Designing a minibinder against Massilia TonB

The target is the energy transducer TonB from Massilia.

Target sequence: MSGSSLSPYRKLRIVATALAAAILGACAQTPRTAPADGATKAVVLFQSCAKPDWPDEDFRAGHDGTVTLNFLVGADGKATQATILKSSGYPAMDEAARDGIVKCQFKPATVDGTPVERWTQMQYVWSHG

Starting binder: QEEEEREEFYREMEEQLLKDHPDMSEDEAKELIKQMREVNERWSGGDALFFFRFPPPDDEEEQ

Here is the predicted structure of the unmutated complex.
């Protein structure tokens, strides 16, 4: 009965069905700040990560969600703090992703080529497919 | 075709990565996406998918 192939990758692409964002101009609209000259953001080194554990209750209940995480990445490429910026809807899944991914190594942020401590964001998707 | 949709997803991830990291070369970005893909596919076994993704740029304004 399954001949239908709802690709999980199609689900991961946001179905943005037309939010026309008409932004009414305010006099003091500031543009989004460009990165400082020579600034780069930290990025996770994916192969250094351990797989986060899906909490058993959430997995069995069929809970899916995307958690947005923020990591304070030191100049040495190690994350020292991690916070939940946007919950998946399930706190145990948020914590499992945070606690797993904080252990990854990162390429540190730089300013003019010098490594610096900076926050960087990642999302992690919990999906049953 | 599922393979086409998978390739499109990682192409979108490469585009987001380059937008967030304007100093990164295309070669560096492609290598990092390759590592992401390998990890995502290795962790996604059987009934479940575990995916890293980069946040869309527009959501950063809400902080």
């Amino acid at each position: 009965m399954s001949g239908s192939s709802l690709s999980p990758y199609r689900k991961l692409r946001i179905v943005a069905t037309a939010l026309a964002a008409a932004i009414l101009g305010a006099c003091a609209q500031t543009p989004r700040t460009a990165p400082a000259d020579g600034a780069t953001k930290a990025v996770v080194l994916f192969q250094s990560c351990a797989k986060p554990d899906w909490p058993d209750e959430d997995f069995r209940a069929g809970h899916d969600g995307t958690v947005t995480l923020n990591f304070l990445v030191g100049a040495d490429g190690k994350a020292t703090q991690a916070t939940i910026l946007k919950s998946s809807g399930y706190p145990a899944m948020d914590e499992a992703a945070r606690d797993g991914i904080v252990k990854c190594q990162f390429k540190p942020a730089t300013v003019d080529g010098t490594p610096v401590e900076r926050w960087t964001q990642m999302q992690y998707v919990w999906s049953h497919g | 075709q599922e393979e086409e949709e998978r390739e499109e997803f990682y192409r979108e991830m490469e585009e987001q990565l380059l937008k967030d990291h304007p100093d990164m070369s295309e070669d560096e970005a492609k290598e990092l996406i390759k590592q992401m893909r390998e990890v995502n596919e290795r962790w996604s076994g059987g009934d479940a998918l575990f995916f890293f993704r980069f946040p869309p740029p527009d959501d950063e304004e809400e902080q």

All structures and effects on binding described here are computed predictions rather than measurements.

The first step, L49→Y in the binder's strand, leaves computed binding essentially unchanged. Both residues form a backbone hydrogen bond with target S127, and tyrosine adds contact with S127 and G129. The extra surface apparently counts for little, and the starting design remains the baseline.

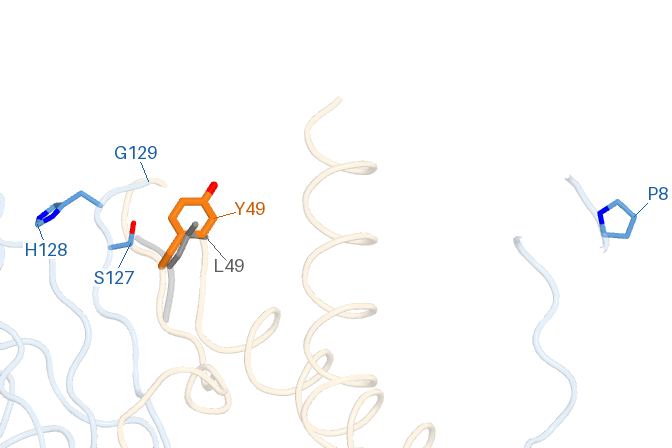
L49→Y beside target P8, S127, H128 and G129, with the old side chain gray, the new one orange and target residues blue. In every panel, a dashed line is a polar contact in that particular model; the text counts only contacts that most of the models share.

Step 2, R53→A in the same strand, is expected to reduce affinity. Arginine lies against target Q123 and V125 and hydrogen-bonds to Q123 through both side chain and backbone. Alanine only grazes the target, which suggests that the long side chain helps hold the two strands together. R53 stays.

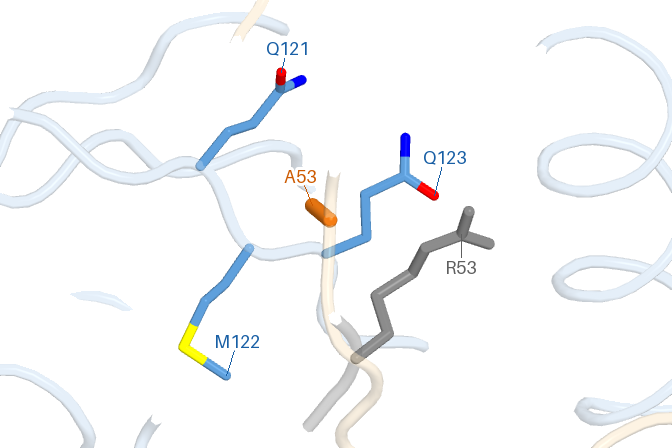
R53→A near target Q121, M122 and Q123, with the old binder overlaid on the new pose.

Step 3 combines E5→D, M36→I and W43→M, and computed binding goes down sharply. In the baseline, helical E5 bonds to target S7 and R10, M36 touches target F46, and W43, in the second helix, rests against target C49, A50, K51, P52 and Y124. The variant cannot be placed reliably, and no single substitution can be blamed. All are dropped.

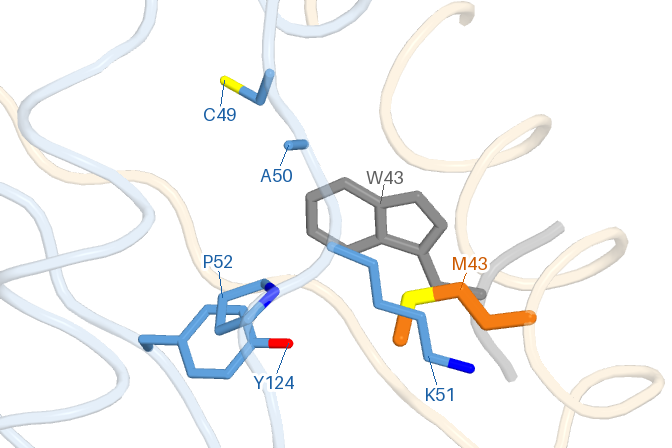
W43→M modelled on the earlier pose, among target C49, A50, K51, P52 and Y124.

Step 4 makes W43→V alone and is predicted to destabilize the complex severely. Again no dependable binding mode emerges. A small, branched valine probably cannot cover the patch that the broad indole ring occupies, and it also suits a helix less well. Tryptophan is retained.

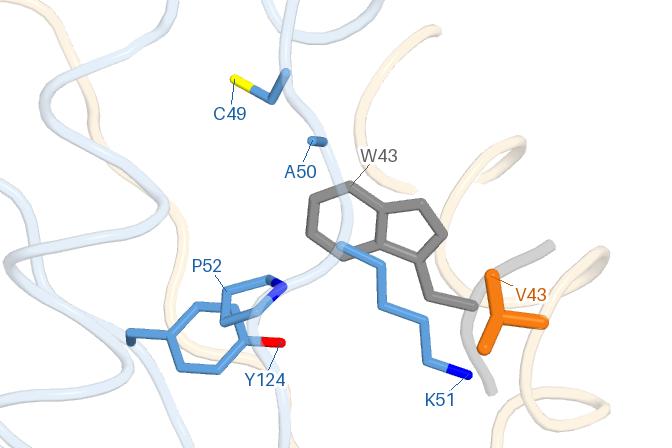
W43→V modelled on the earlier pose, among target C49, A50, K51, P52 and Y124.

With R6→L, D47→Y and P55→G, step 5 gives a poorer predicted binder. Leucine keeps the first helix's contact with target Y9, and the new loop tyrosine reaches target F59. Glycine, however, gives up most of proline's contact with target Q121 and Q123, and the binder shifts, drawing its D23 away from target T40. A floppier loop may contribute, though the effects cannot be separated. The baseline stands.

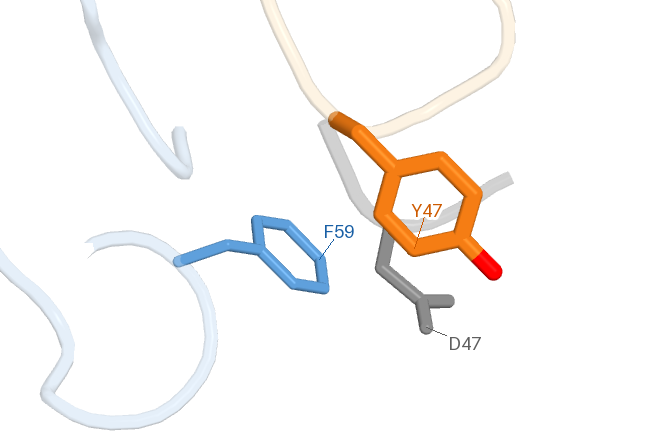
D47→Y beside target F59.

Step 6 puts E2→K, F9→P and E12→R into the first helix and is predicted to diminish binding. F9 had touched target Y9 and L12, and E12 had formed a salt bridge with target R13. None of the new residues holds a steady contact, and the binder shifts. Proline disrupts helices and arginine would repel R13, so either could contribute. The set is discarded.

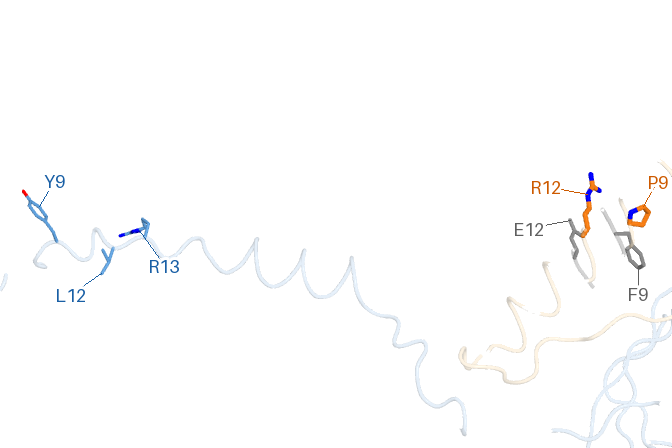
F9→P and E12→R near target Y9, L12 and R13.

In step 7, Q35→L, V39→W and P55→Q are expected to reduce affinity greatly. In the baseline's second helix, Q35 meets target Q47 and V39 sits against target F46 and Q47, while loop residue P55 lies on target Q121 and Q123. The variant has no trustworthy pose. Crowding by the bulky tryptophan is one plausible cause, and none of these changes is kept.

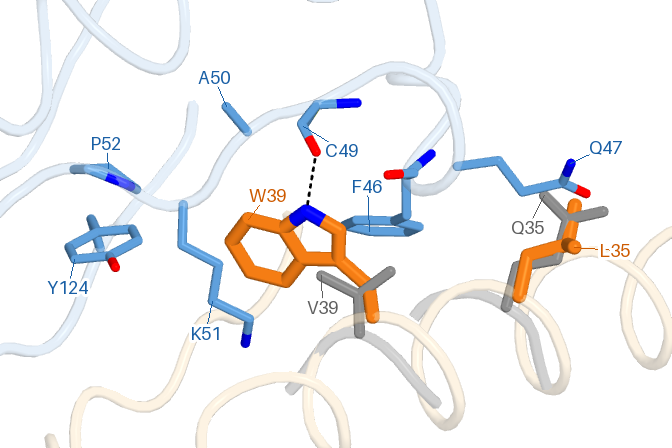
V39→W and Q35→L with target F46, Q47, C49, A50, K51, P52 and Y124.

Computed binding goes down in step 8, with H21→Y in a binder loop. Histidine both touches target K41 and hydrogen-bonds to its backbone. Tyrosine keeps the touch but loses the bond, perhaps because its polar group sits farther out. H21 remains.

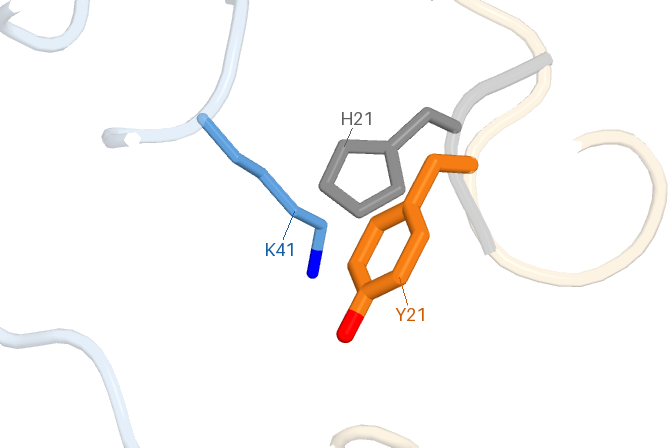
H21→Y beside target K41, with the old binder overlaid on the new pose.

Step 9, F50→Q in the strand, is predicted to boost binding. Phenylalanine lay against target K51, W54, Y124 and W126. Glutamine still touches the aromatic residues and adds hydrogen bonds to Y124 and the backbone of target P52. Elsewhere, binder A48, L49 and P55 gain contact with target F59, S127 and M122, respectively. This aromatic pocket apparently offers polar partners that phenylalanine cannot satisfy. The variant becomes the baseline.

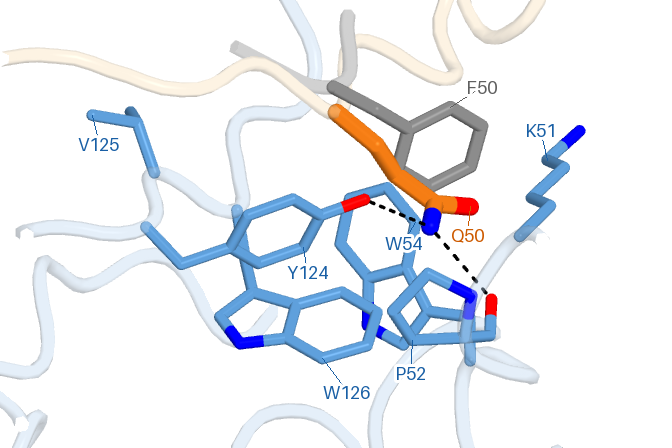
F50→Q among target K51, P52, W54, Y124, V125 and W126.

Step 10 brings D23→E, L49→Q and F51→Y, which together are expected to enhance affinity. The longer glutamate rests on target T40, which aspartate only brushed in the baseline. Q49 and Y51 preserve the backbone bonds and side-chain contacts with target S127 and V125, respectively. Binder D20 lies less closely against target K41 but keeps its salt bridge. These modest differences do not clearly explain the gain, and all three substitutions enter the new baseline.

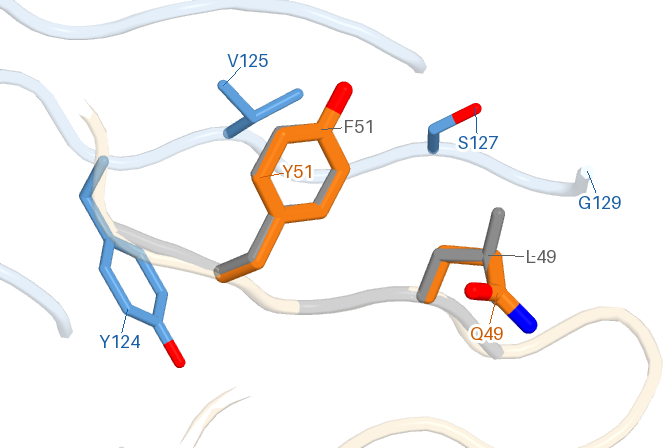
L49→Q and F51→Y along target Y124, V125, S127 and G129.

A much poorer predicted binder comes from step 11, with D20→N, W43→F and D59→E. No reliable pose is found. Asparagine removes the charge that paired with target K41, phenylalanine is smaller than the tryptophan it replaces, and binder D59 had no stable contact to lose. The result fits a need for tryptophan at 43 without isolating it. The baseline is unchanged.

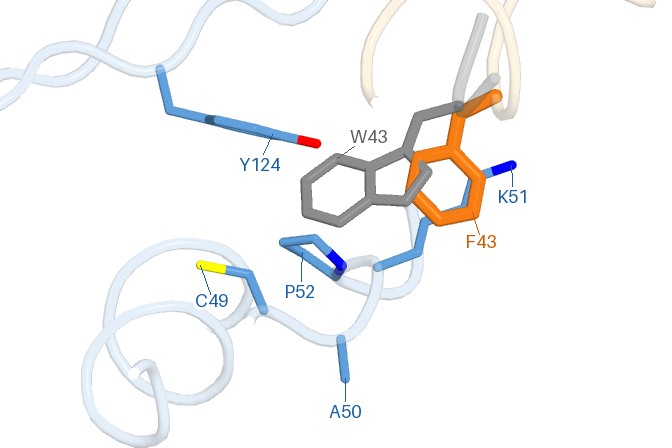
W43→F modelled on the earlier pose, among target C49, A50, K51, P52 and Y124.

Step 12, with R42→G, Y51→L and R53→G, is predicted to diminish binding strongly. R42 had only skimmed target Q47. The strand's backbone bonds survive, but leucine touches target P8 and Y9 instead of V125, and G53 loses arginine's side-chain contacts with target Q123 and V125. Binder E5 gains bonds to target S7 and R10, which evidently do not compensate. Glycine may also loosen both helix and strand. The variant is set aside.

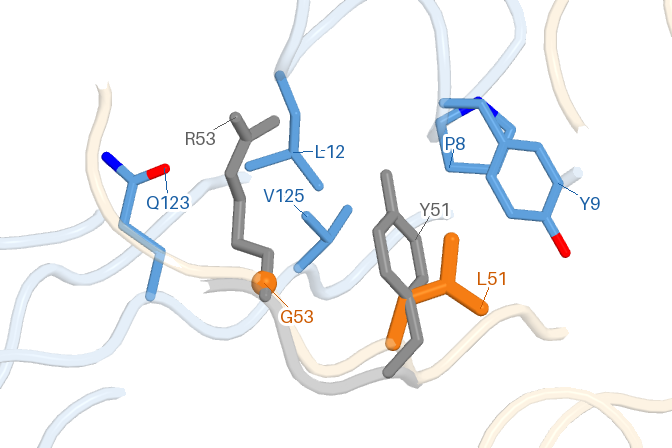
Y51→L and R53→G near target P8, Y9, L12, Q123 and V125, with the old binder overlaid on the new pose.

In step 13, Q49→Y, Y51→D and P56→A send computed binding steeply down. Y49 touches target S127 and G129, as in step 1, and alanine loses only a faint loop contact with target Q123. D51 keeps the backbone bond to target V125 but no longer covers its side chain. A short, charged residue beside this hydrophobic spot is the likeliest culprit, although it is not tested alone. The baseline holds.

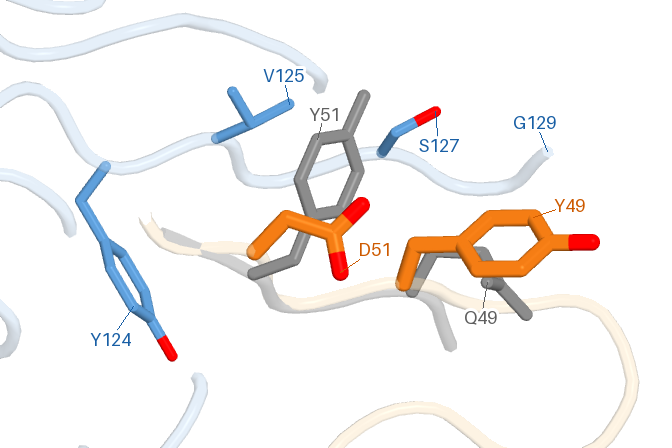
Q49→Y and Y51→D along target Y124, V125, S127 and G129.

Step 14 introduces D20→M, H21→R and L32→M and is predicted to destabilize the complex greatly. The original residues engaged target K41, V43 and F46, including the salt bridge from D20. The binder now docks differently, with R21 pairing with target E117 and M32 touching target L72 and E117. Replacing a negative charge near K41 with a positive one may disfavor the original placement. Nothing is carried forward.

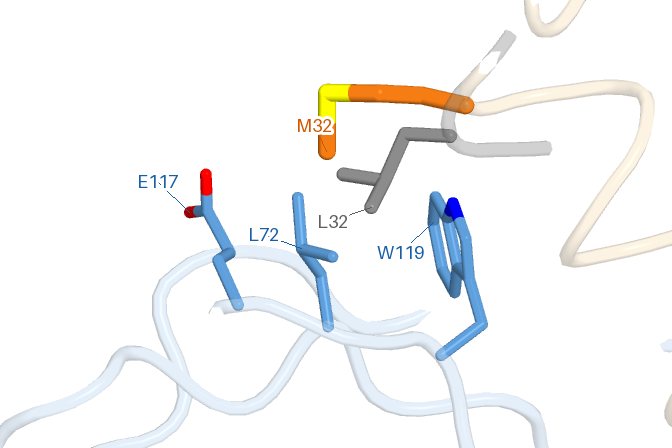
L32→M near target L72, E117 and W119, with the old binder overlaid on the new pose.

For step 15, D47→F, Q49→I and F54→V, the expected result is a large drop in affinity. The strand pairs in a different register, with F47 bonding to the backbone of target V125, and I49 to target Q123 instead of S127. Valine loses the hold that loop residue F54 had on target V43, F46 and M122, possibly freeing the strand to slide. These substitutions are dropped.

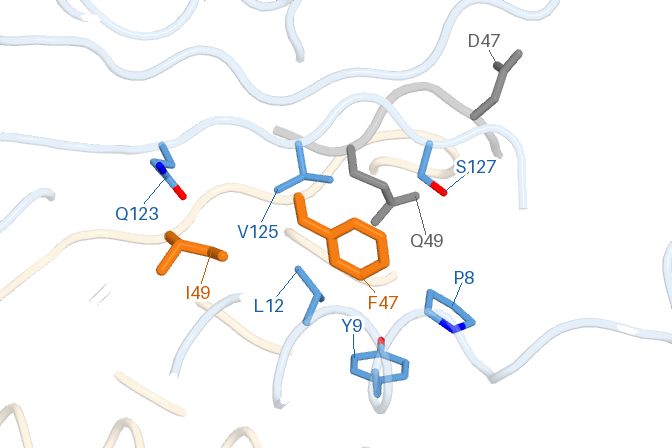
D47→F and Q49→I near target P8, Y9, L12, Q123, V125 and S127, with the old binder overlaid on the new pose.

Step 16, W43→D alone, yields a far poorer predicted binder, with no credible pose. Aspartate could in principle pair with target K51, but it offers little surface to the surrounding patch. Like valine, it points to a need for a large ring here, and W43 stays.

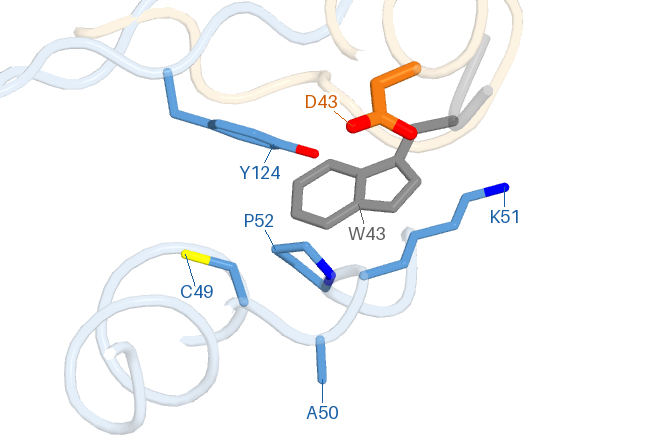
W43→D modelled on the earlier pose, among target C49, A50, K51, P52 and Y124.

Step 17 combines E23→W, R42→E and Y51→E and is predicted to diminish binding. The binder adopts another pose, in which E42 forms a salt bridge with target K41 but W23 loses the contact with target T40. E51 still touches target V125, though without the backbone bond. Weaker strand pairing may outweigh the new bridge, and the baseline is retained.

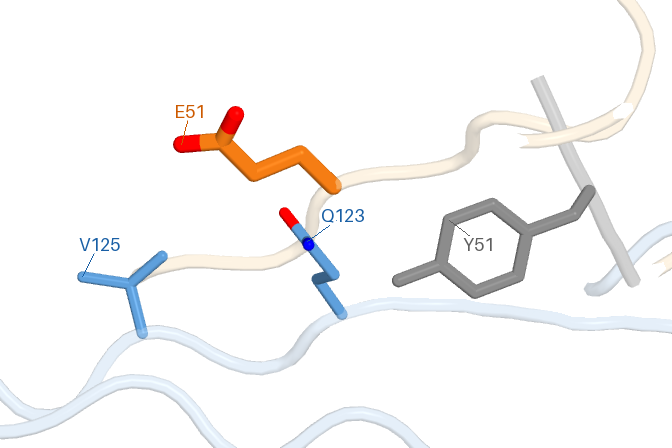
Y51→E beside target Q123 and V125, with the old binder overlaid on the new pose.

The best design overall is that of step 10, carrying D23→E, L49→Q, F50→Q and F51→Y. It is a much better predicted binder than the starting design, and its interface is modelled with confidence.

Final binder: QEEEEREEFYREMEEQLLKDHPEMSEDEAKELIKQMREVNERWSGGDAQQYFRFPPPDDEEEQ

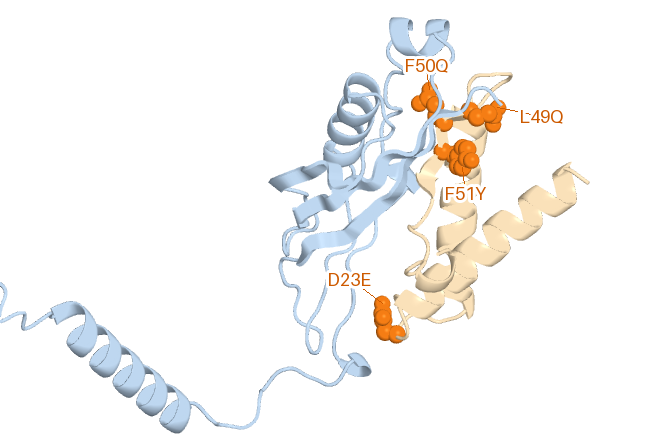
The whole final complex, with the target pale blue, the binder pale orange and the side chains that differ from the start as orange spheres.

The predictions favor a binder whose strand pairs with target Q123, V125 and S127, supported by well-matched side chains. Single substitutions give the clearest guidance: tryptophan at binder position 43 for the patch around target P52, glutamine at 50 to hydrogen-bond among the target's aromatics, arginine at 53 along target Q123 and V125, and histidine at 21 beside target K41. Position 49 accepts leucine or tyrosine about equally and holds glutamine in the best design.

Combined substitutions suggest, less firmly, an aromatic residue at 51 over target V125, an acid at 20 facing target K41, and proline at 55. Binder L32, M36, V39, F52 and F54 form a hydrophobic cover around target F46 that appears worth preserving. The predictions disfavor shrinking W43 or R53 and, more tentatively, placing an acid at 51, added bulk at 39, or glycine or proline within the binder's helices and strand.